# A helical minibinder against a Halobacteriaceae NifU domain protein

The starting design is a 90-residue helical minibinder that rests helices 4 and 5 against the β-strands of its target, the NIF system FeS cluster assembly NifU C-terminal domain-containing protein from Halobacteriaceae. All structures and binding effects described here are computed, and nothing has been measured.

Target sequence, possibly one domain of the protein: MSADNSERPTGDVDPERDLTERVETFLARNFPQIQLHGGTAGVEGVDAESGEVWLALGGACSGCGISPMTVGAIQSRLPQEVPEISTVHVDAGGTGGHF

Starting binder: SKNLKDALKEYAPGELVDDFIDLAKEVVKGDEESQRRADAVLDSDDVDDIDELYKIGKDAAYKIGSMKKMVALFHKRREIKRAIKAARNN

Modelled complex:
């Protein structure tokens, strides 16, 4: 799909879009193993006012879901690297923020 | 405007407003306190009180364990707020 050459910032910057891109970059840079092993990592939403983010993580290897240690590492490190984020909700196929 | 639904519909698409309010009412069913709080907010004619209804609905969705409904409330509220801002700037 074309990344358009159309950069139309309106007068209204959407801080949740900006934060979403930063969270996606964090996951791709710091937890590439999720996608490299066939898992999924998606940002379902970011609320810039409350500092909440909703992540959907899924494993794809047989019997190898997203480890609770990986979920915990994301929950610990994401606020350190994206300071606007304070609460990380994770849906990892029933692990529900194991830590 | 006599209530929050009518106030929001002055600025945002009616179907979007209906969907947001219906979802908020759905998630508060079965929690008497949340339902009372939501009903009180729905009597407001101040469009900024969408934020309070959102908080009530989000907390109720969390209590029933539905991240999907939390996220849906968040996105519908965001769309409504964007429509309000756009209408105010025109």
């Amino acid at each position: 799909m074309s990344a358009d050459n159309s950069e139309r910032p309106t007068g209204d910057v959407d801080p949740e879009r900006d934060l979403t891109e930063r969270v996606e970059t964090f996951l791709a840079r710091n937890f590439p193993q999720i996608q490299l092993h066939g898992g999924t990592a998606g940002v379902e939403g970011v609320d810039a006012e409350s500092g909440e983010v909703w992540l959907a993580l899924g494993g794809a290897c047989s019997g190898c879901g997203i480890s609770p240690m990986t979920v915990g590492a994301i929950q610990s490190r994401l606020p350190q690297e994206v300071p606007e984020i304070s609460t990380v909700h994770v849906d990892a196929g029933g692990t529900g923020g194991h830590f | 405007s006599k209530n929050l639904k009518d106030a929001l519909k002055e600025y945002a698409p009616g179907e979007l407003v209906d969907d947001f309010i219906d979802l908020a009412k759905e998630v508060v069913k079965g929690d008497e306190e949340s339902q009372r709080r939501a009903d009180a907010v729905l009597d407001s004619d101040d469009v900024d009180d969408i934020d309070e209804l959102y908080k009530i609905g989000k907390d109720a969705a969390y209590k029933i364990g539905s991240m999907k409904k939390m996220v849906a409330l968040f996105h519908k509220r965001r769309e409504i707020k964007r429509a309000i801002k756009a209408a105010r700037n025109n």

The site centres on target W54, which binder K58, M67, M70, V71 and F74 all lie against. Around it the target is largely acidic. Binder K58 and R78 form salt bridges with target E52 and E16, respectively, and binder H75 hydrogen bonds to the backbone of target E44. Each trial mutates the template, meaning the best binder so far.

## Trial 1: R77→N

With R77→N, the design is predicted to bind far worse. Binder R77, on helix 5, only grazes target D47 and E49, yet the variant cannot be placed reliably on the target. Losing a positive charge near these carboxylates may matter, though such light contacts hardly explain so large an effect. The template is unchanged.

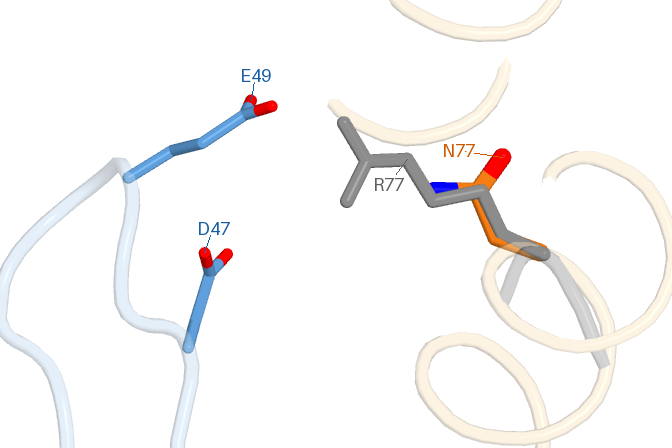
R77→N laid onto the template's pose, with the old side chain in gray, the new one in orange and target D47 and E49 in blue. Each close-up shows one of several predicted models, with close polar atoms joined by dashes; the text follows the consensus of the predictions, so the two can differ.

## Trial 2: Y62→K

The predicted effect of Y62→K is positive. The tyrosine on helix 4 has no lasting contact with the target, while the lysine brushes target H89. That contact explains little, but an added positive charge plausibly suits the acidic surface. This variant becomes the template.

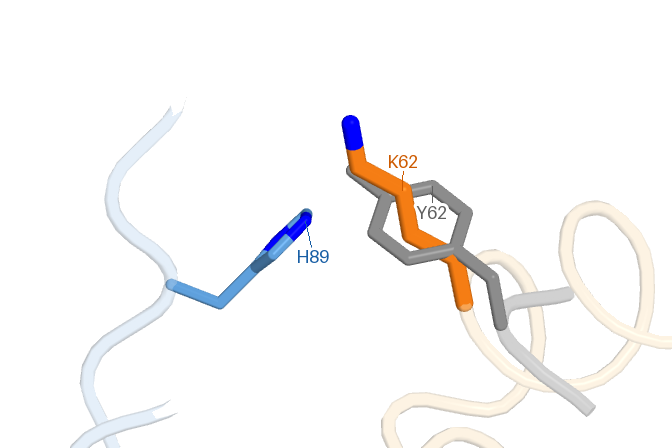
Y62→K beside target H89.

## Trial 3: V71→L/R82→K

The modelled interface deteriorates sharply with V71→L/R82→K. Leucine sits against target E44 and W54 as valine does, but binder M67 loses its contact with target L55. Neither side chain at binder position 82 steadily reaches the target. The longer leucine may shift helix 5, although the paired mutations leave the cause uncertain. Neither is kept.

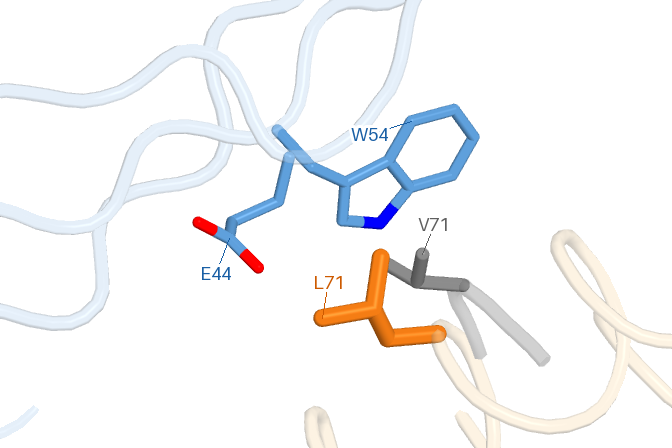
V71→L with target E44 and W54.

## Trial 4: K62→L/M67→Y

The K62→L/M67→Y variant is expected to be a much weaker binder. In the template, binder M67 nestles among target W54, L55, A56, H89, V90 and D91, and binder K62 skims target H89. The variant has no dependable binding mode. Tyrosine's hydroxyl may fit poorly in that patch, and leucine removes a positive charge, so either could contribute. Both are discarded.

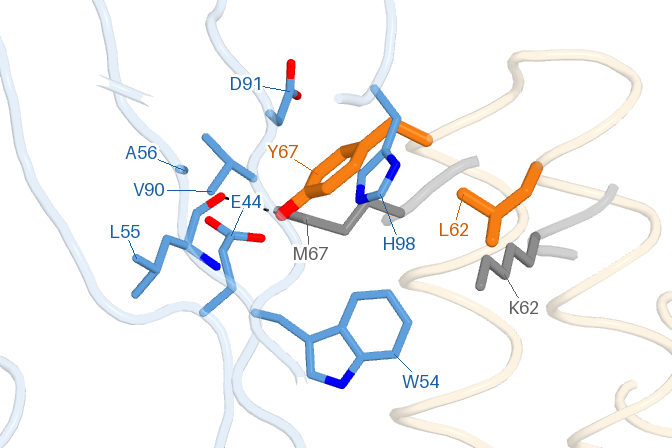
M67→Y and K62→L, with target residues including W54, L55, V90 and D91.

## Trial 5: V71→T

V71→T has a strongly negative predicted effect. Valine lies against target E44 and W54, whereas the threonine variant finds no convincing placement. Threonine is about the same size but replaces a methyl with a hydroxyl, which suggests that this spot needs a nonpolar surface. Valine stays.

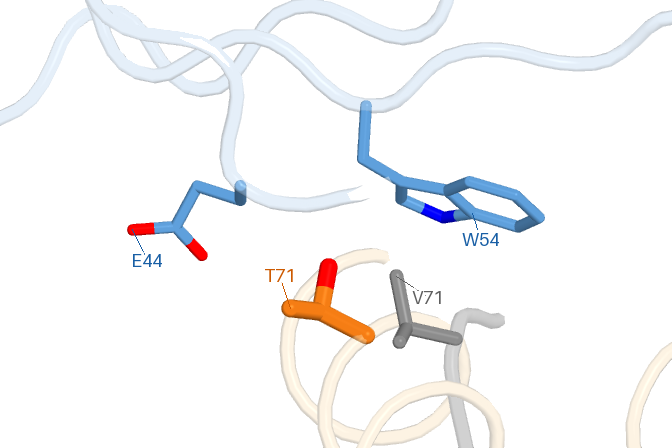
V71→T next to target E44 and W54.

## Trial 6: M67→F/K85→R

With M67→F/K85→R, the modelled interface improves. Phenylalanine retains methionine's contacts with target W54, L55, A56, H89, V90 and D91, and also reaches target E44. Binder position 85 has no persistent contact before or after. A rigid, nonpolar ring filling the patch is the likelier explanation, though it is not tested alone. Both mutations enter the template.

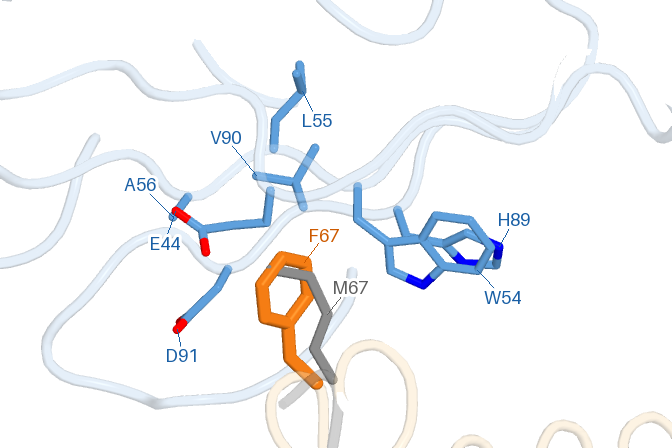
M67→F among target E44, W54, L55, A56, H89, V90 and D91.

## Trial 7: K58→H/K62→W/V71→W/R77→H

The combination K58→H/K62→W/V71→W/R77→H is predicted to bind far worse. In the template, binder K58 pairs with target E52, binder K62 leans on target H89, and binder R77 lies near target D47 and E49. The variant cannot be positioned with confidence. It sheds positive charge and puts a bulky ring where valine meets target E44 and W54, and these possible causes cannot be separated. The template stands.

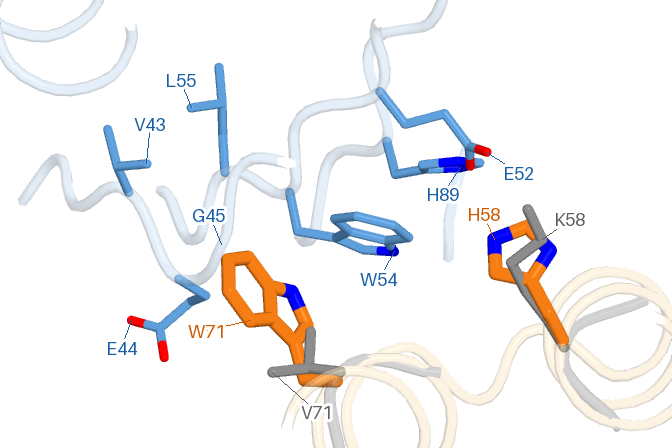
V71→W and K58→H laid onto the template's pose, with target residues including E44, E52 and W54.

## Trial 8: R78→L

R78→L is expected to give a weaker binder. Arginine forms a salt bridge with target E16, while leucine makes no stable contact. Losing that charge pair with nothing in return probably accounts for the result, and arginine is retained.

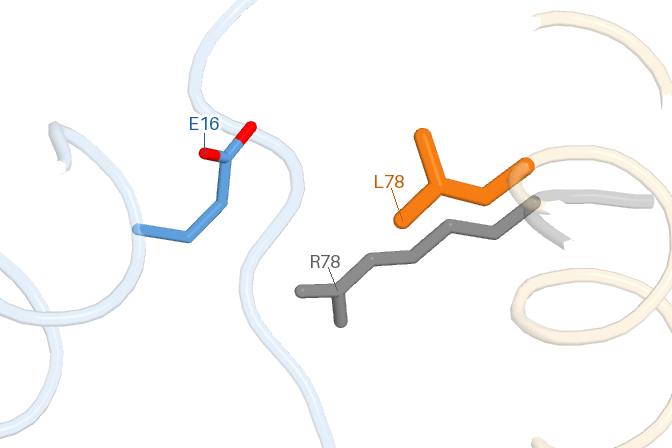
R78→L with target E16.

## Trial 9: V71→M

Under V71→M, the modelled interface deteriorates greatly. Valine's fit against target E44 and W54 gives way to a complex with no reliable arrangement. Methionine is nonpolar, so hydrophobicity alone seems insufficient. Together with the leucine, threonine and tryptophan variants, this points to a need for a side chain that is both compact and nonpolar. The template keeps valine.

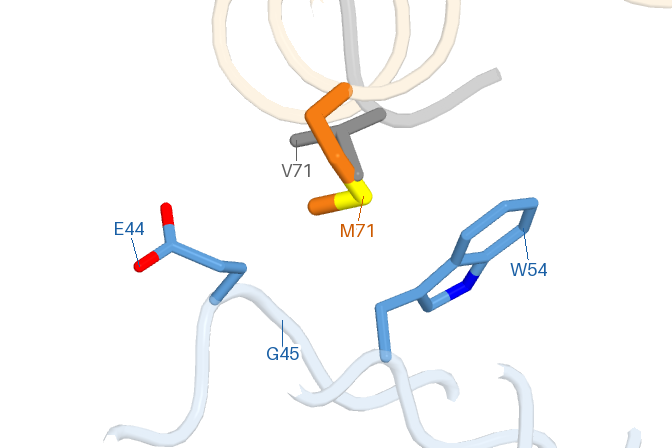
V71→M beside target E44, G45 and W54.

## Trial 10: K2→P/Q35→R/M70→Q/F74→N

The K2→P/Q35→R/M70→Q/F74→N variant is predicted to bind better. Binder positions 2 and 35 have no steady contact in either form. At binder position 70, methionine rests on target W54 and H89, while glutamine lies against target W54 and hydrogen bonds to it. At binder position 74, phenylalanine covers target G45, V46, D47 and W54, while asparagine hydrogen bonds to the backbone of target V46.

Other contacts shift too. Target D47 gains a hydrogen bond and packing from binder Y54, plus a salt bridge from binder K58. Binder F67 loses touch with target A56, and binder R78 loses its salt bridge to target E16. Removing the ring may open target D47 to helix 4, but no single mutation can be credited. All four are carried forward.

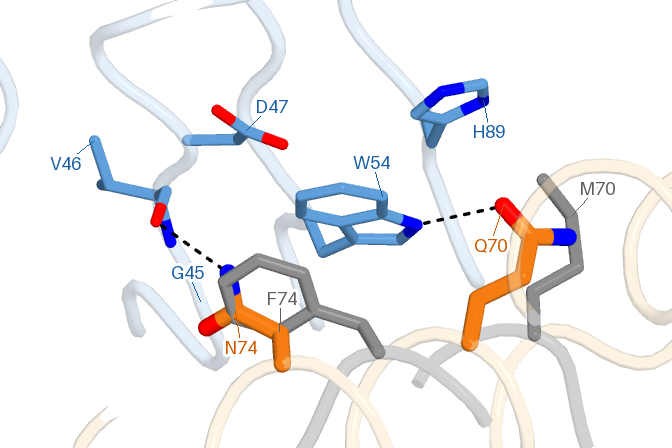
F74→N and M70→Q with target G45, V46, D47, W54 and H89.

## Trial 11: D59→S/F67→M

For D59→S/F67→M, the predicted effect is negative. Methionine covers most of phenylalanine's patch but misses target V90, and binder position 59 makes no lasting contact either way. New packing of binder N74 on target W54 and a salt bridge from binder R78 to target D14 apparently do not compensate. As in trial 6, phenylalanine seems preferable, though a second mutation again clouds the comparison. Neither mutation is adopted.

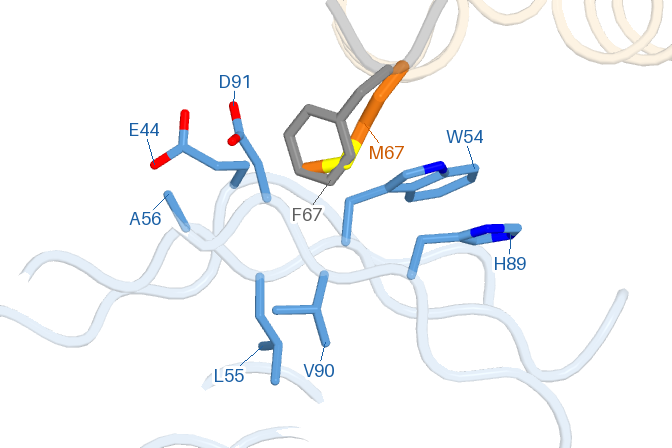
F67→M with target residues including W54, H89, V90 and D91.

## Trial 12: K62→R

K62→R yields a design that is predicted to bind worse. In the current template, binder K62 forms a salt bridge with target E52, whereas arginine settles against target H89. Binder K58 also loses its salt bridge to target D47 and its hydrogen bond to target S50. Since the charge is unchanged, lysine's shape probably suits this polar network better. Lysine remains.

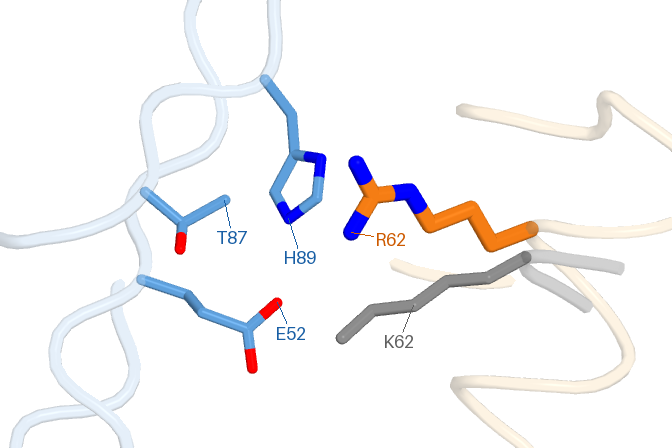
K62→R with target E52, T87 and H89.

## Trial 13: R78→L

On the current template, R78→L leaves predicted binding about the same. Arginine now simply rests against target E16, and leucine does likewise. The contrast with trial 8 suggests that arginine's advantage depends on its salt bridge, so the same mutation can fare differently as the interface changes. The template is not replaced.

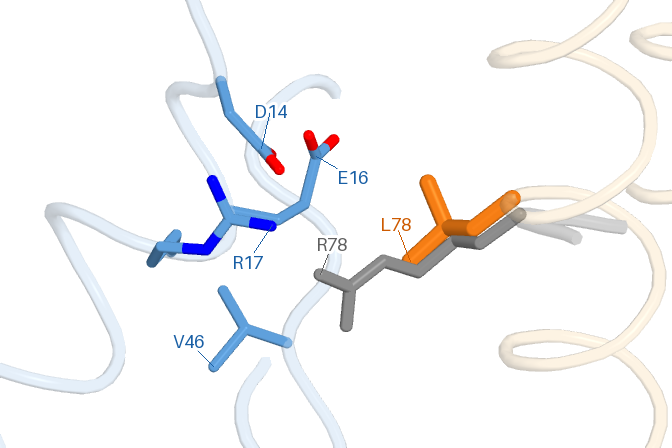
R78→L with target D14, E16, R17 and V46.

## Trial 14: Y54→E/K58→R/N74→R/R78→M

Y54→E/K58→R/N74→R/R78→M is expected to make a far weaker binder. The original side chains together engage target E16, V46, D47, S50, E52 and W54, and the variant has no trustworthy placement. Glutamate may repel target D47, and the arginines may fail to reproduce the bonds made by binder K58 and N74. The individual effects are unresolved, and all are dropped.

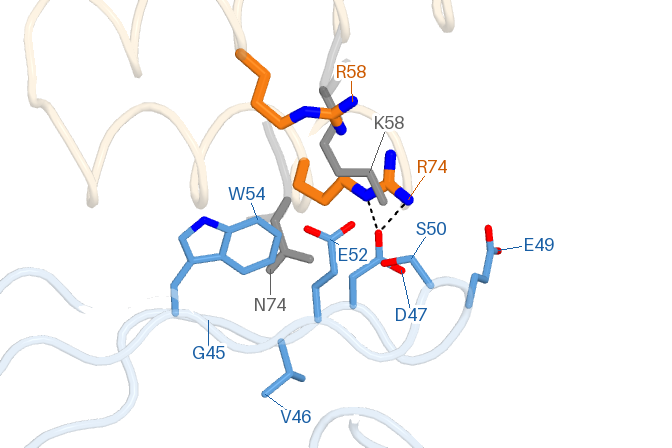
N74→R and K58→R with target residues including V46, D47, S50, E52 and W54.

## Trial 15: N74→D

The predicted effect of N74→D is large and negative. Asparagine hydrogen bonds to the backbone of target V46, while the aspartate variant has no well-defined position on the target. Aspartate has a similar shape, but its side chain cannot donate a hydrogen bond and brings negative charge near target D47. Either could explain the result. Asparagine is kept.

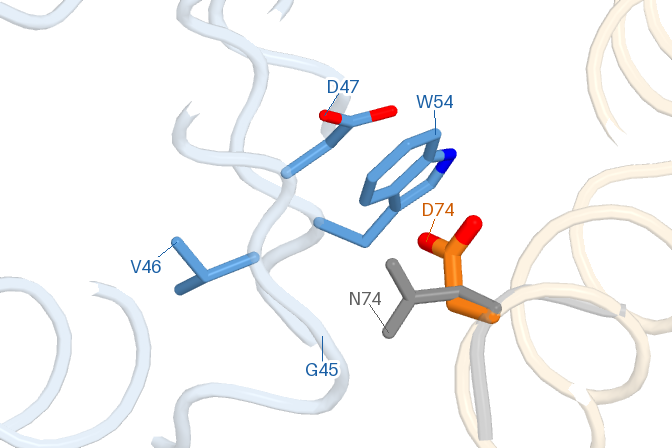
N74→D laid onto the template's pose, with target G45, V46, D47 and W54.

## Trial 16: Y54→H/K58→A

With Y54→H/K58→A, the modelled interface deteriorates severely. Histidine only grazes target D47, where tyrosine packs and hydrogen bonds. Alanine gives up lysine's contacts with target D47, S50, E52 and W54, and binder K62 loses its salt bridge to target E52. Binder R77 and K81 gain salt bridges to target D47 and E49, respectively, but these appear unable to replace the helix 4 network. Both mutations are rejected.

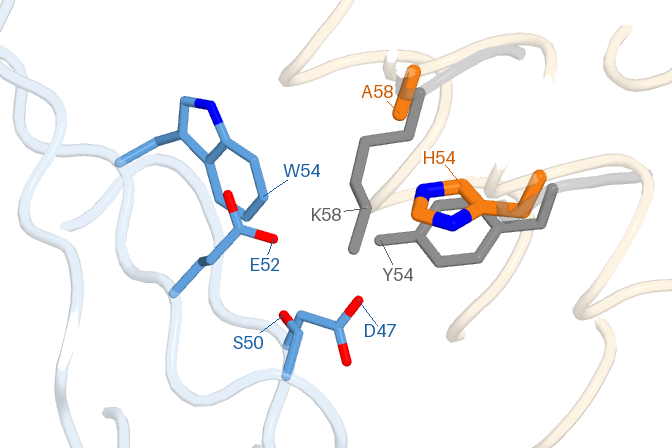
K58→A and Y54→H with target D47, S50, E52 and W54.

## The final design

The best design comes from trial 10 and carries K2→P/Q35→R/Y62→K/M67→F/M70→Q/F74→N/K85→R. It is predicted to bind far better than the start, with a confidently modelled interface.

Final binder: SPNLKDALKEYAPGELVDDFIDLAKEVVKGDEESRRRADAVLDSDDVDDIDELYKIGKDAAKKIGSFKKQVALNHKRREIKRAIRAARNN

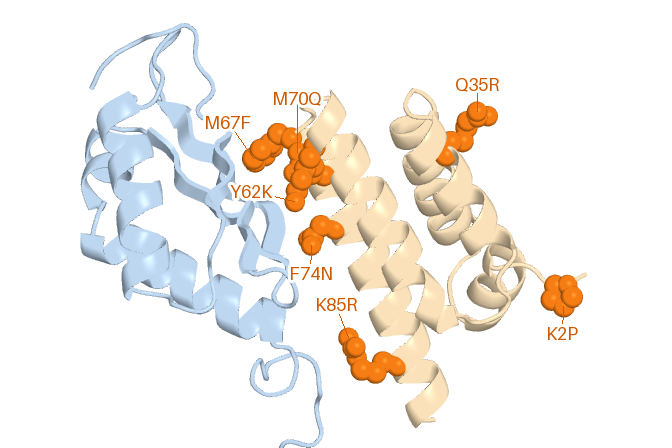
The final complex, with the target in pale blue, the binder in pale orange and side chains that differ from the start as orange spheres.

## What this target wants

The predictions favor a closely fitted nonpolar core around target W54, with phenylalanine at binder position 67 and valine at 71. Beside it, they favor hydrogen-bonding side chains: binder Q70 for target W54, and binder N74 and H75 for the backbone of target V46 and E44. At the acidic rim, binder Y54, K58 and K62 engage target D47 and E52, while binder R77 pairs with target E49. Binder position 78 tolerates leucine once its salt bridge is gone.

The predictions argue against larger or polar side chains at binder position 71, negative charge at 74, arginine in place of lysine at 62, and stripping away the positive charges that face target D47, E49 and E52.